# Side-chain swaps in a minibinder against a GrpB family protein

Target, a GrpB family protein from Lactobacillaceae: MKTEHVVVKPYNDRWPLEFAKIQTFLKKNIGYLSLRIEHVGSTAIPGLSAKPIIDIDVVISDYTNFEELKQHLFTLGYIYEGTLGIPDRHAFKYNPASSTLFLHHLYVCPLYSKELLKHLFFRDYLRQHPLACKRYGMIKQEAATLFPNDIERYIAYKKDFIISIYQQMHS

Starting minibinder, 69 residues: QTAKKKFLRRLRLLLRRFSALVKWAKQVRRESRNDGFFSPYAWKRVKEEFKELYSDFGDLLHDYFGVQQ

Modelled complex:
């Protein structure tokens, strides 16, 4: 049963501010285990309509301290979900009993992660190409209109455009 | 001494980061050779990370030797 409701909102100027709150929280607690904490995904791209969920990549040098990092994230309310079939991208669900932090997805990626590189390129490319950003926003709104209760079809509708962006990494 | 211990701890972290960056640069080079594709973006990121590491190393040296005076 496909019950996930897809909501796409206009870009909200608060999203960078909410990311900054989460970044500060993470730096205090696990900053010494990371190189940097990146705002990625659609909420990191000014002017782009998005689901109001902040995507975060925690960049690490390698896996030397990864078990310690997982333990600290657990105490902070994160549930480790594994790689979910994507190498060098470790997913964490944020689900504390109580929190003032904005809804977010957390990923831990080593510096050399191909998925991290894709996340950063996607953000940087759309920040620098307003017509592509506008096109992607229209495609998302179309997908949300066509598949308001079918997250899988919503994602699939956007897939070819996302692939076309990633193909620019090699030009 | 405490200042020396702090310096050595920070230095070890920078050296670990350097090792990871070298590994990553080699990976980008292998992918360019094996796939026939050069990724200007990937190489730009590698260069930026090396610049950041150099700057952080300079900060470490300044903090330790500048603080002594």
């Amino acid at each position: 049963m496909k019950t996930e409701h897809v909501v796409v909102k206009p870009y909200n100027d608060r999203w960078p501010l909410e990311f900054a709150k989460i970044q500060t929280f993470l730096k205090k607690n696990i900053g010494y285990l990371s190189l940097r904490i990146e705002h990625v995904g659609s909420t990191a791209i000014p002017g782009l309509s998005a689901k109001p969920i902040i995507d975060i990549d925690v960049v690490i040098s390698d896996y030397t301290n990864f078990e310690e990092l997982k333990q600290h994230l657990f105490t902070l309310g994160y549930i480790y979900e594994g790689t979910l079939g994507i190498p060098d991208r470790h997913a964490f669900k944020y689900n504390p009993a109580s929190s003032t932090l904005f809804l977010h997805h957390l990923y831990v990626c080593p510096l050399y992660s191909k998925e991290l590189l894709k996340h950063l390129f996607f953000r940087d490319y759309l920040r620098q190409h307003p017509l592509a950003c506008k096109r992607y926003g229209m495609i998302k709104q179309e997908a949300a209109t066509l598949f308001p209760n079918d997250i899988e079809r919503y994602i699939a509708y956007k897939k070819d455009f996302i692939i076309s962006i990633y193909q620019q990494m090699h030009s | 001494q405490t200042a020396k211990k702090k310096f050595l701890r920070r230095l070890r972290l920078l050296l670990r980061r350097f090792s990871a960056l070298v590994k990553w640069a080699k990976q980008v080079r292998r992918e360019s050779r094996n796939d026939g594709f050069f990724s200007p973006y990937a190489w730009k990121r590698v260069k930026e990370e090396f610049k950041e590491l150099y700057s952080d190393f300079g900060d470490l040296l300044h903090d330790y030797f500048g603080v002594q005076q």

The site combines a largely hydrophobic patch on the target (Leu111, Tyr112, Leu117, Leu120, Phe121) with charged residues (Arg36, Asp62, Lys114, Asp124) and the C-terminal stretch around His170. The binder meets it with two helices and their connecting loop. All structures and outcomes here are computational predictions for this interface, not measurements.

Each trial applies several swaps to the baseline, the best design so far, and they carry forward only if the variant comes out ahead.

## Helix 2 and the hydrophobic patch

Trial 1, Q27V/F37Y/Y41E/E49L, greatly reduces predicted binding. In the baseline, binder Tyr41 lies against target Leu117, Leu120 and Phe121 and hydrogen-bonds to Asp124, while binder Glu49 forms a salt bridge with target Arg36. The variant cannot be placed reliably, but a carboxylate among hydrophobic side chains and beside an aspartate is a plausible liability.

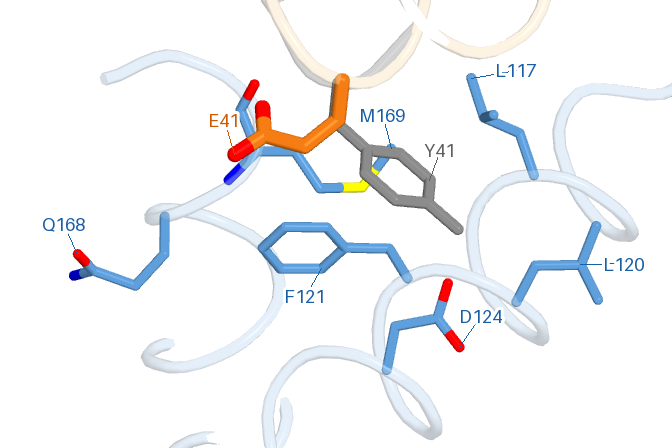
Y41E, with the variant overlaid on the baseline pose near target Leu117, Leu120, Phe121 and Asp124; the old side chain is gray, the new one orange and target residues blue. Dashes in these pictures mark polar contacts in a single prediction; the text follows the consensus of the predictions, so the two can differ.

In trial 2, R16H/W24M/Y41V/A42H is predicted to destabilize the complex severely. No dependable binding mode emerges. Valine probably cannot span the surface that binder Tyr41 covers, and histidine may crowd the spot where binder Ala42 grazes target Leu117.

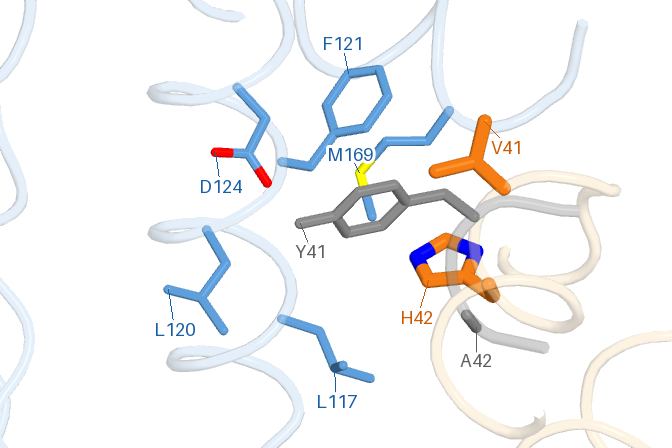
Y41V and A42H beside target Leu117, Leu120, Phe121 and Asp124.

Trial 3 introduces E31I/R45Y/E49Q and is computed to be unfavorable. The swaps remove the charges that pair binder Glu31 with target Lys114 and binder Glu49 with target Arg36. That loss may outweigh any relief of repulsion between binder Arg45 and target Arg36, although the new geometry is uncertain.

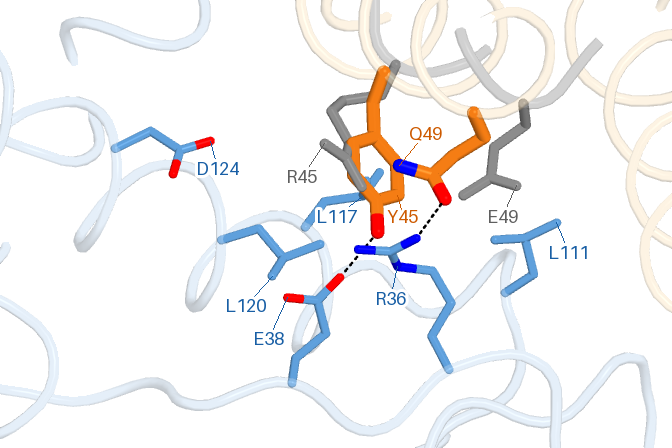
R45Y and E49Q with target Arg36, Leu111, Leu117 and Leu120.

With A20Q/W24L/F38I/P40N, trial 4 comes out behind in the prediction. Binder Ala20 originally rests against target Ser61, where glutamine may be too long, and binder Trp24 covers target Leu111 and Tyr112. Without a trustworthy model of the variant, the loss cannot be assigned to one swap.

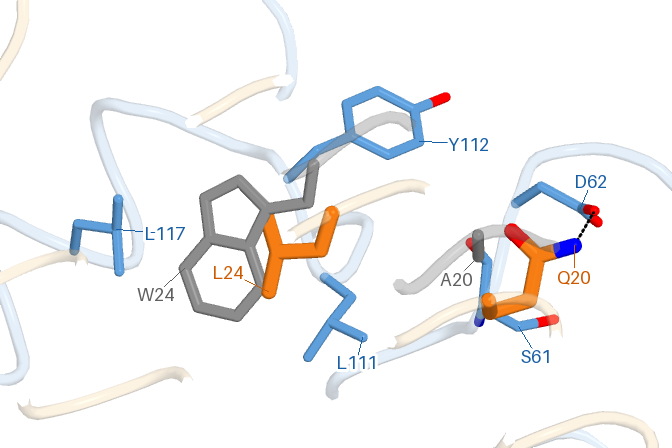
A20Q and W24L near target Ser61, Leu111 and Tyr112.

A42L/R45Q/E49S, in trial 5, is predicted to be deleterious. Its contacts are unresolved, but serine cannot reproduce the salt bridge from binder Glu49 to target Arg36. Leucine at binder position 42 also adds bulk close to target Leu117.

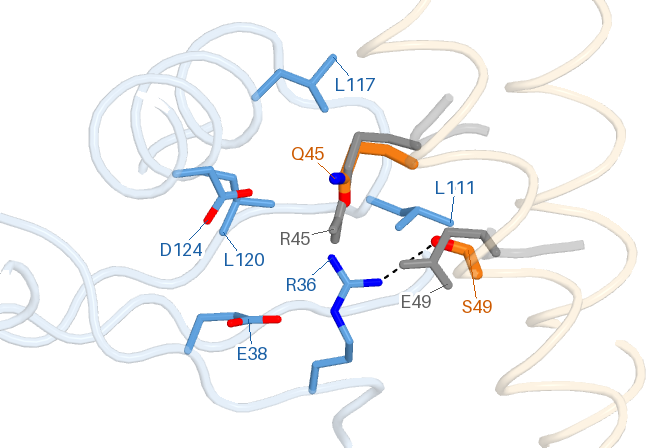
R45Q and E49S with target Arg36, Leu111, Leu117 and Leu120.

## Helix 1 and the connecting loop

Trial 6, R16K/R17V/W24L, falls far behind in the prediction. In the baseline, binder Arg16 skims the target loop around Asp62, binder Arg17 leans on target Leu35, and binder Trp24 meets target Leu111 and Tyr112. Shrinking these side chains together may leave helix 1 with too little support, but the variant has no reliable placement to confirm this.

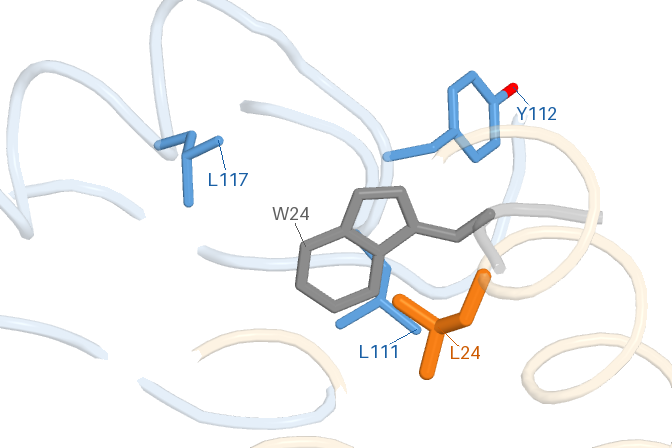
W24L, with the variant overlaid on the baseline pose near target Leu111, Tyr112 and Leu117.

Trial 7, W24L/S32D/F38Y, improves predicted binding and becomes the baseline. Binder Leu24 retains contact with target Tyr112, binder Tyr38 gains a backbone hydrogen bond to target His170, and binder Asp32 makes no lasting contact. Elsewhere, binder Arg16, Ala20 and Lys23 gain a salt bridge with target Asp62, contact with Leu111 and contact with Tyr112, respectively. The smaller leucine may let helix 1 settle closer. However, W24L also appears in trials 4 and 6, so any benefit seems to depend on the accompanying swaps.

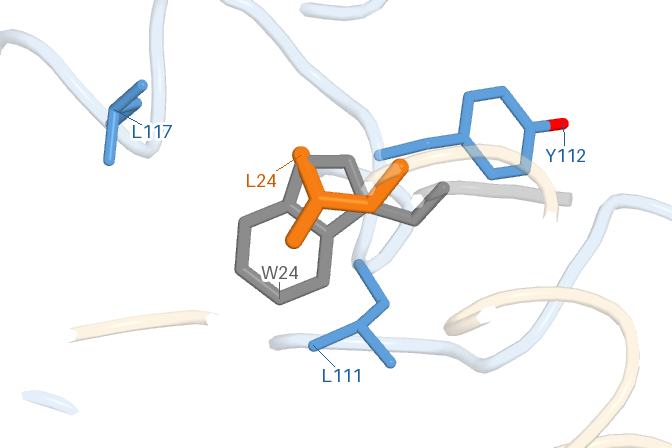
W24L beside target Leu111, Tyr112 and Leu117.

## The surface around target Leu120

In trial 8, R33K/D35S/F37E/R45M is predicted to stabilize the complex, and these swaps join the baseline. Binder Arg45 touches target Leu117 but brings a positive charge near target Arg36; the neutral Met45 instead rests on target Leu120. Trading repulsion for hydrophobic contact is a likely, though not isolated, explanation. The replacements of Arg45 in trials 3 and 5 also sacrifice binder Glu49, which stays here.

Binder Glu37 keeps the contact with target His170, and binder Ser39 gains a hydrogen bond to that histidine as Tyr38 loses its own. Binder Ala42 now meets target Leu117, while binder Leu21 releases target Leu111.

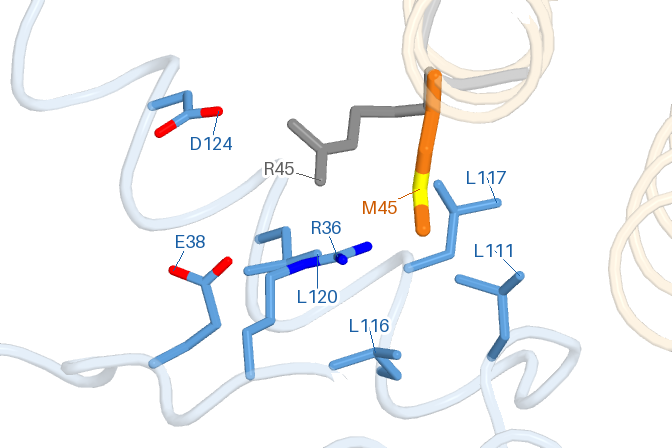
R45M among target Arg36, Leu117 and Leu120.

Trial 9, L13R/N34I/Y41F, leaves predicted binding essentially unchanged and is not retained. Binder Phe41 preserves the ring's contacts but loses the hydrogen bonds to target Asp124 and the Leu120 backbone. Binder Arg13 gains one to the backbone of target Ser34, while binder Ile34 stays off the interface. The ring may matter more than its hydroxyl, or gains and losses may cancel.

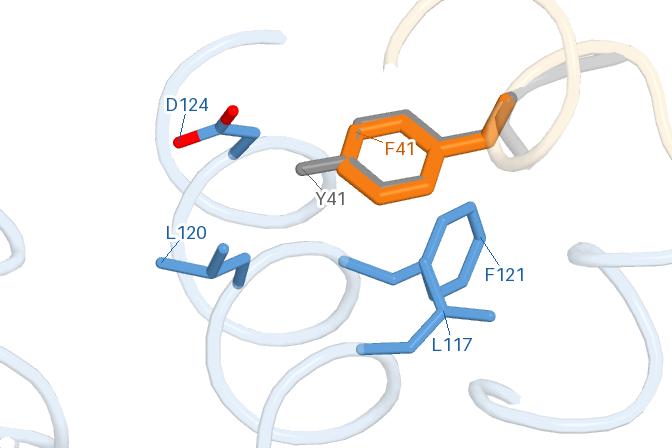
Y41F with target Leu117, Leu120, Phe121 and Asp124.

## Helix 1 along target Tyr112 and Lys114

Q27F/E31R/Y38K, in trial 10, is computed to be strongly unfavorable. The baseline pairs binder Glu31 with target Lys114, so arginine probably turns attraction into repulsion. A rigid ring at binder position 27 may also fit poorly, although no credible arrangement of the variant is available to show this.

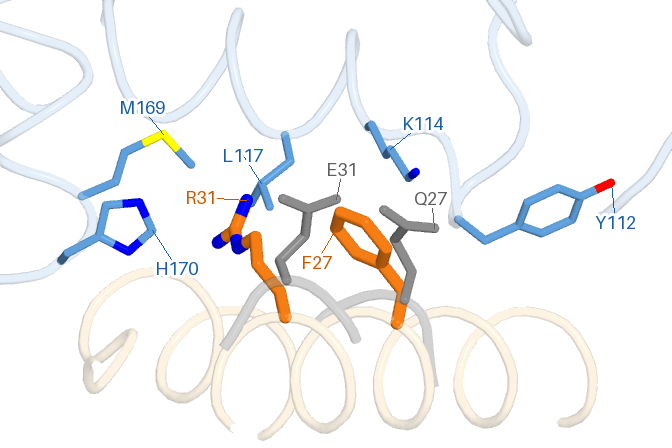
E31R and Q27F near target Tyr112, Lys114 and Leu117.

Trial 11 makes the swaps K23F/E31A/E37Q, and predicted binding is reduced. Binder Phe23 and Gln37 maintain the contacts with target Tyr112 and His170, respectively, but binder Ala31 no longer reaches target Lys114. The missing salt bridge is the likeliest cost, and new contacts from binder Ala20 and Gln27 to target Tyr112 apparently do not offset it.

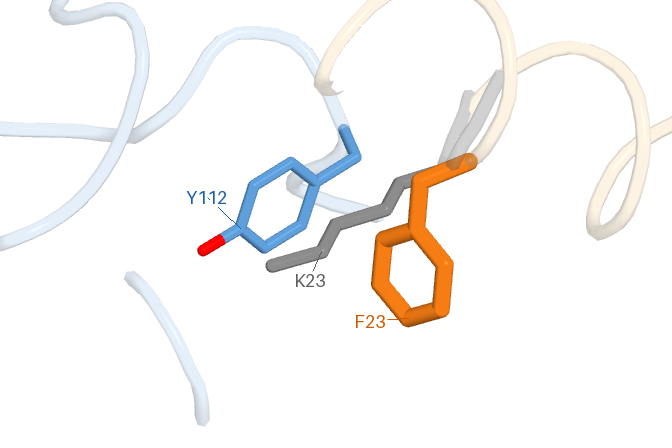
K23F beside target Tyr112.

In trial 12, R17E/L24I/E37S/E52Q is predicted to be highly deleterious. Binder Glu17 and Ile24 keep their predecessors' partners, while binder Ser37 only brushes target His170. Close packing is lost between binder Ala20 and target Ser61 and between binder Glu31 and target Lys114, and binder Met45 shifts from target Leu120 to Leu117. These changes suggest poorer seating but only partly explain so large a loss.

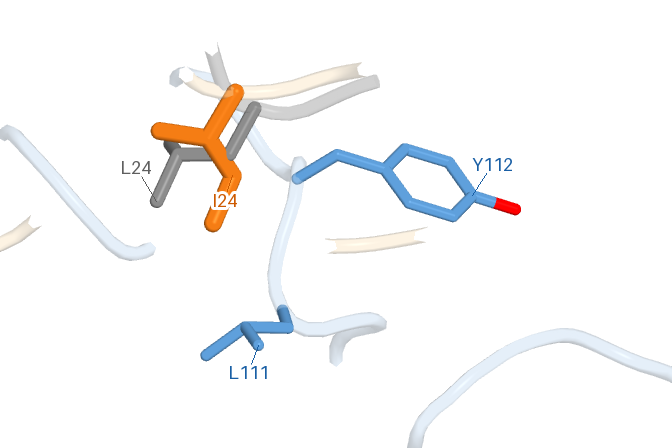
L24I with target Leu111 and Tyr112.

## The loop and helix 2, from target His170 to Arg36

Trial 13, K5E/S39R/E49M, sharply reduces predicted binding. Binder Met49 still lies against target Arg36 and Leu111, but without the salt bridge. Likewise, binder Arg39 touches target His170 without the hydrogen bond that serine provides. Simple contact appears to be a poor substitute for these polar pairings.

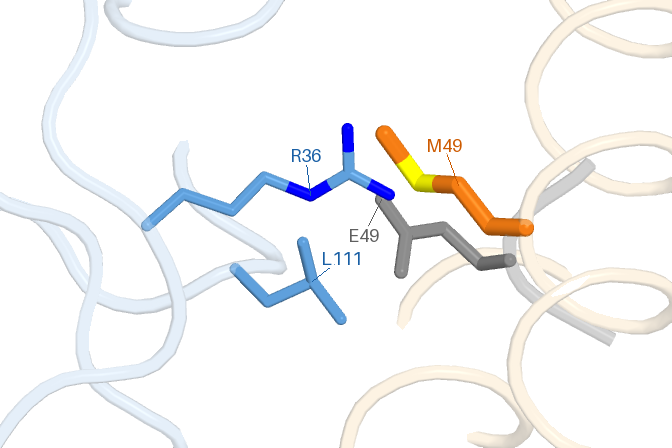
E49M beside target Arg36 and Leu111.

With Y38K/Y41Q/A42S/E49R, trial 14 comes out far behind in the prediction. The binder adopts a different orientation in which none of the swapped residues holds a steady contact. Removing the ring of binder Tyr41 and placing a positive charge opposite target Arg36 probably undermine the original arrangement together.

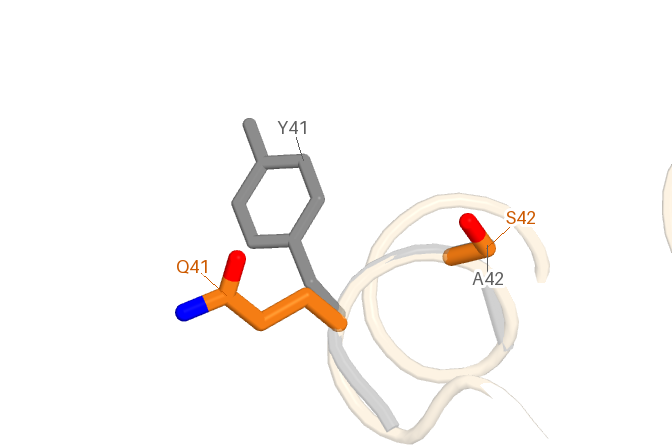
Y41Q and A42S, with the old binder overlaid on the new pose and no target residue near enough to draw.

R16N/R17K/Y41F/E49T, in trial 15, is predicted to destabilize the complex greatly. Binder Asn16 and Thr49 give up the salt bridges to target Asp62 and Arg36, and binder Glu37 and Ser39 lose their interactions with target His170. Binder Phe41 stays on the hydrophobic patch without the tyrosine's hydrogen bonds. Because trial 9 tolerates Y41F, the salt bridges are the stronger suspects.

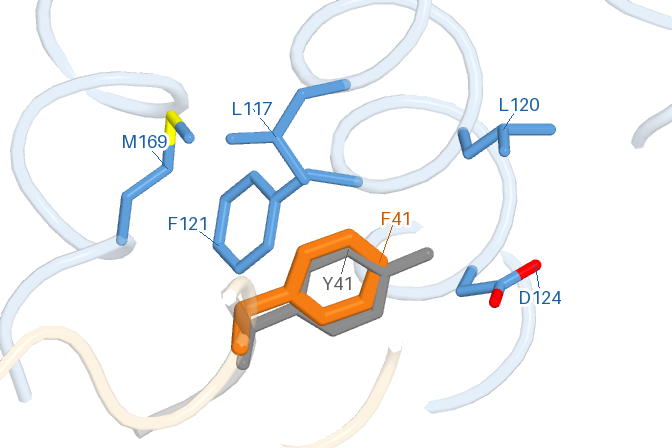
Y41F near target Leu117, Leu120, Phe121 and Asp124.

## The length of helix 1

Trial 16, A20Y/Q27W/S35L, is computed to be very unfavorable. Binder Ala20 fits closely against target Ser61 and Leu111, probably leaving little room for tyrosine, and tryptophan adds bulk near target Tyr112 and Lys114. Crowding remains an inference because the variant's position is poorly defined.

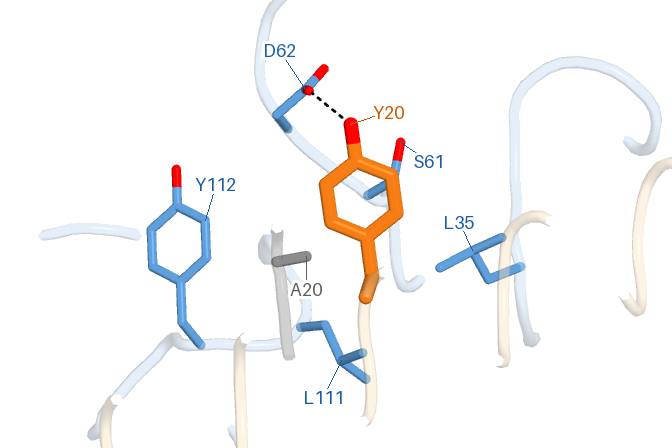
A20Y among target Leu35, Ser61, Leu111 and Tyr112.

Trial 17, L13R/Q27M/N34I, greatly improves predicted binding and becomes the baseline. Whereas binder Gln27 only grazes target Tyr112 and Lys114, Met27 lies against target Lys114 and Leu117. Its flexible, nonpolar chain suits both the leucine and the hydrocarbon stem of the lysine. Binder Arg13 and Ile34 make no persistent contact and also occur in the neutral trial 9. This points to Q27M, although Y41F could mask their contribution in that comparison.

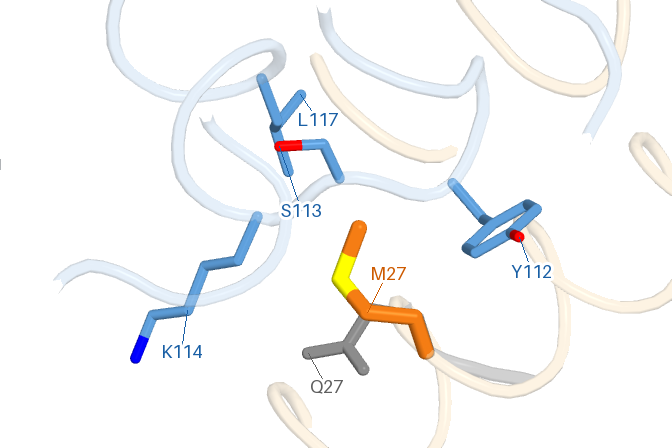
Q27M with target Tyr112, Ser113, Lys114 and Leu117.

In trial 18, R16Y/K23Y/M27L is predicted to be severely deleterious. Tyrosine removes the charge that pairs binder Arg16 with target Asp62, and branched leucine may not follow methionine's path along target Lys114 and Leu117. The modelled complex is too uncertain to separate these effects from that of K23Y.

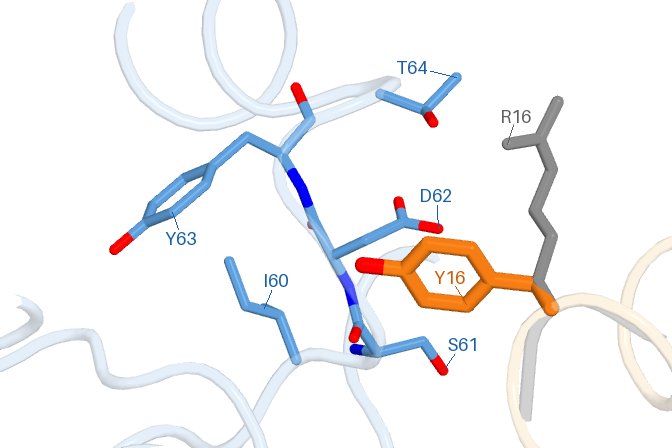
R16Y, with the variant overlaid on the baseline pose near target Ser61, Asp62 and Thr64.

Trial 19, K23V/E31D/S35Y, comes out behind in the prediction. Binder Val23, Asp31 and Tyr35 retain their respective target partners Tyr112, Lys114 and His170, including the salt bridge. Binder Pro40 withdraws from target His170 and Ser171, but new contacts form elsewhere, so the interface changes offer no clear explanation.

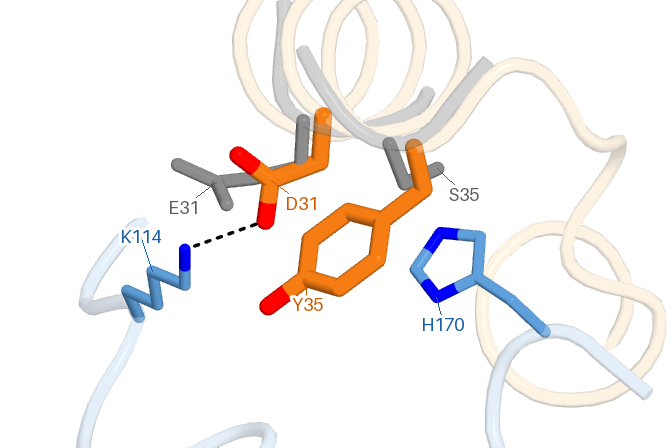
E31D and S35Y beside target Lys114 and His170.

## The complete interface

The best design is that of trial 17, which combines the swaps of trials 7, 8 and 17. Its interface is confidently modelled, and its predicted binding is far better than that of the starting design.

Final minibinder: QTAKKKFLRRLRRLLRRFSALVKLAKMVRREDKISGEYSPYAWKMVKEEFKELYSDFGDLLHDYFGVQQ

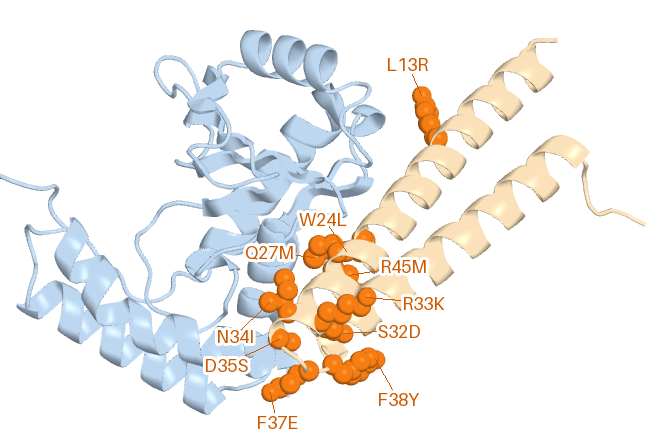
The whole final complex, with the target in pale blue, the binder in pale orange and side chains that differ from the start as orange spheres.

The predictions favor a hydrophobic center flanked by complementary charges, although each positional preference is inferred from grouped swaps. At the center, binder position 41 favors an aromatic ring against target Leu117, Leu120 and Phe121, with tyrosine adding a hydrogen bond to Asp124. Methionine suits binder position 27, beside target Lys114 and Leu117, and position 45, beside target Leu120. Leucine suffices at binder position 24 for target Leu111 and Tyr112, and alanine fits the close approaches at binder positions 20 and 42.

Around this center, the predictions favor binder Arg16, Glu31 and Glu49 opposite target Asp62, Lys114 and Arg36, respectively; every variant that alters one of them falls behind, even when the charge is kept. A small hydrogen-bonding residue at binder position 39 suits the target's C-terminal stretch. The predictions argue against neutralizing or reversing the binder's paired charges, removing the ring at position 41, enlarging positions 20 or 42, placing a bulky aromatic at 27, or leaving a positive charge at 45.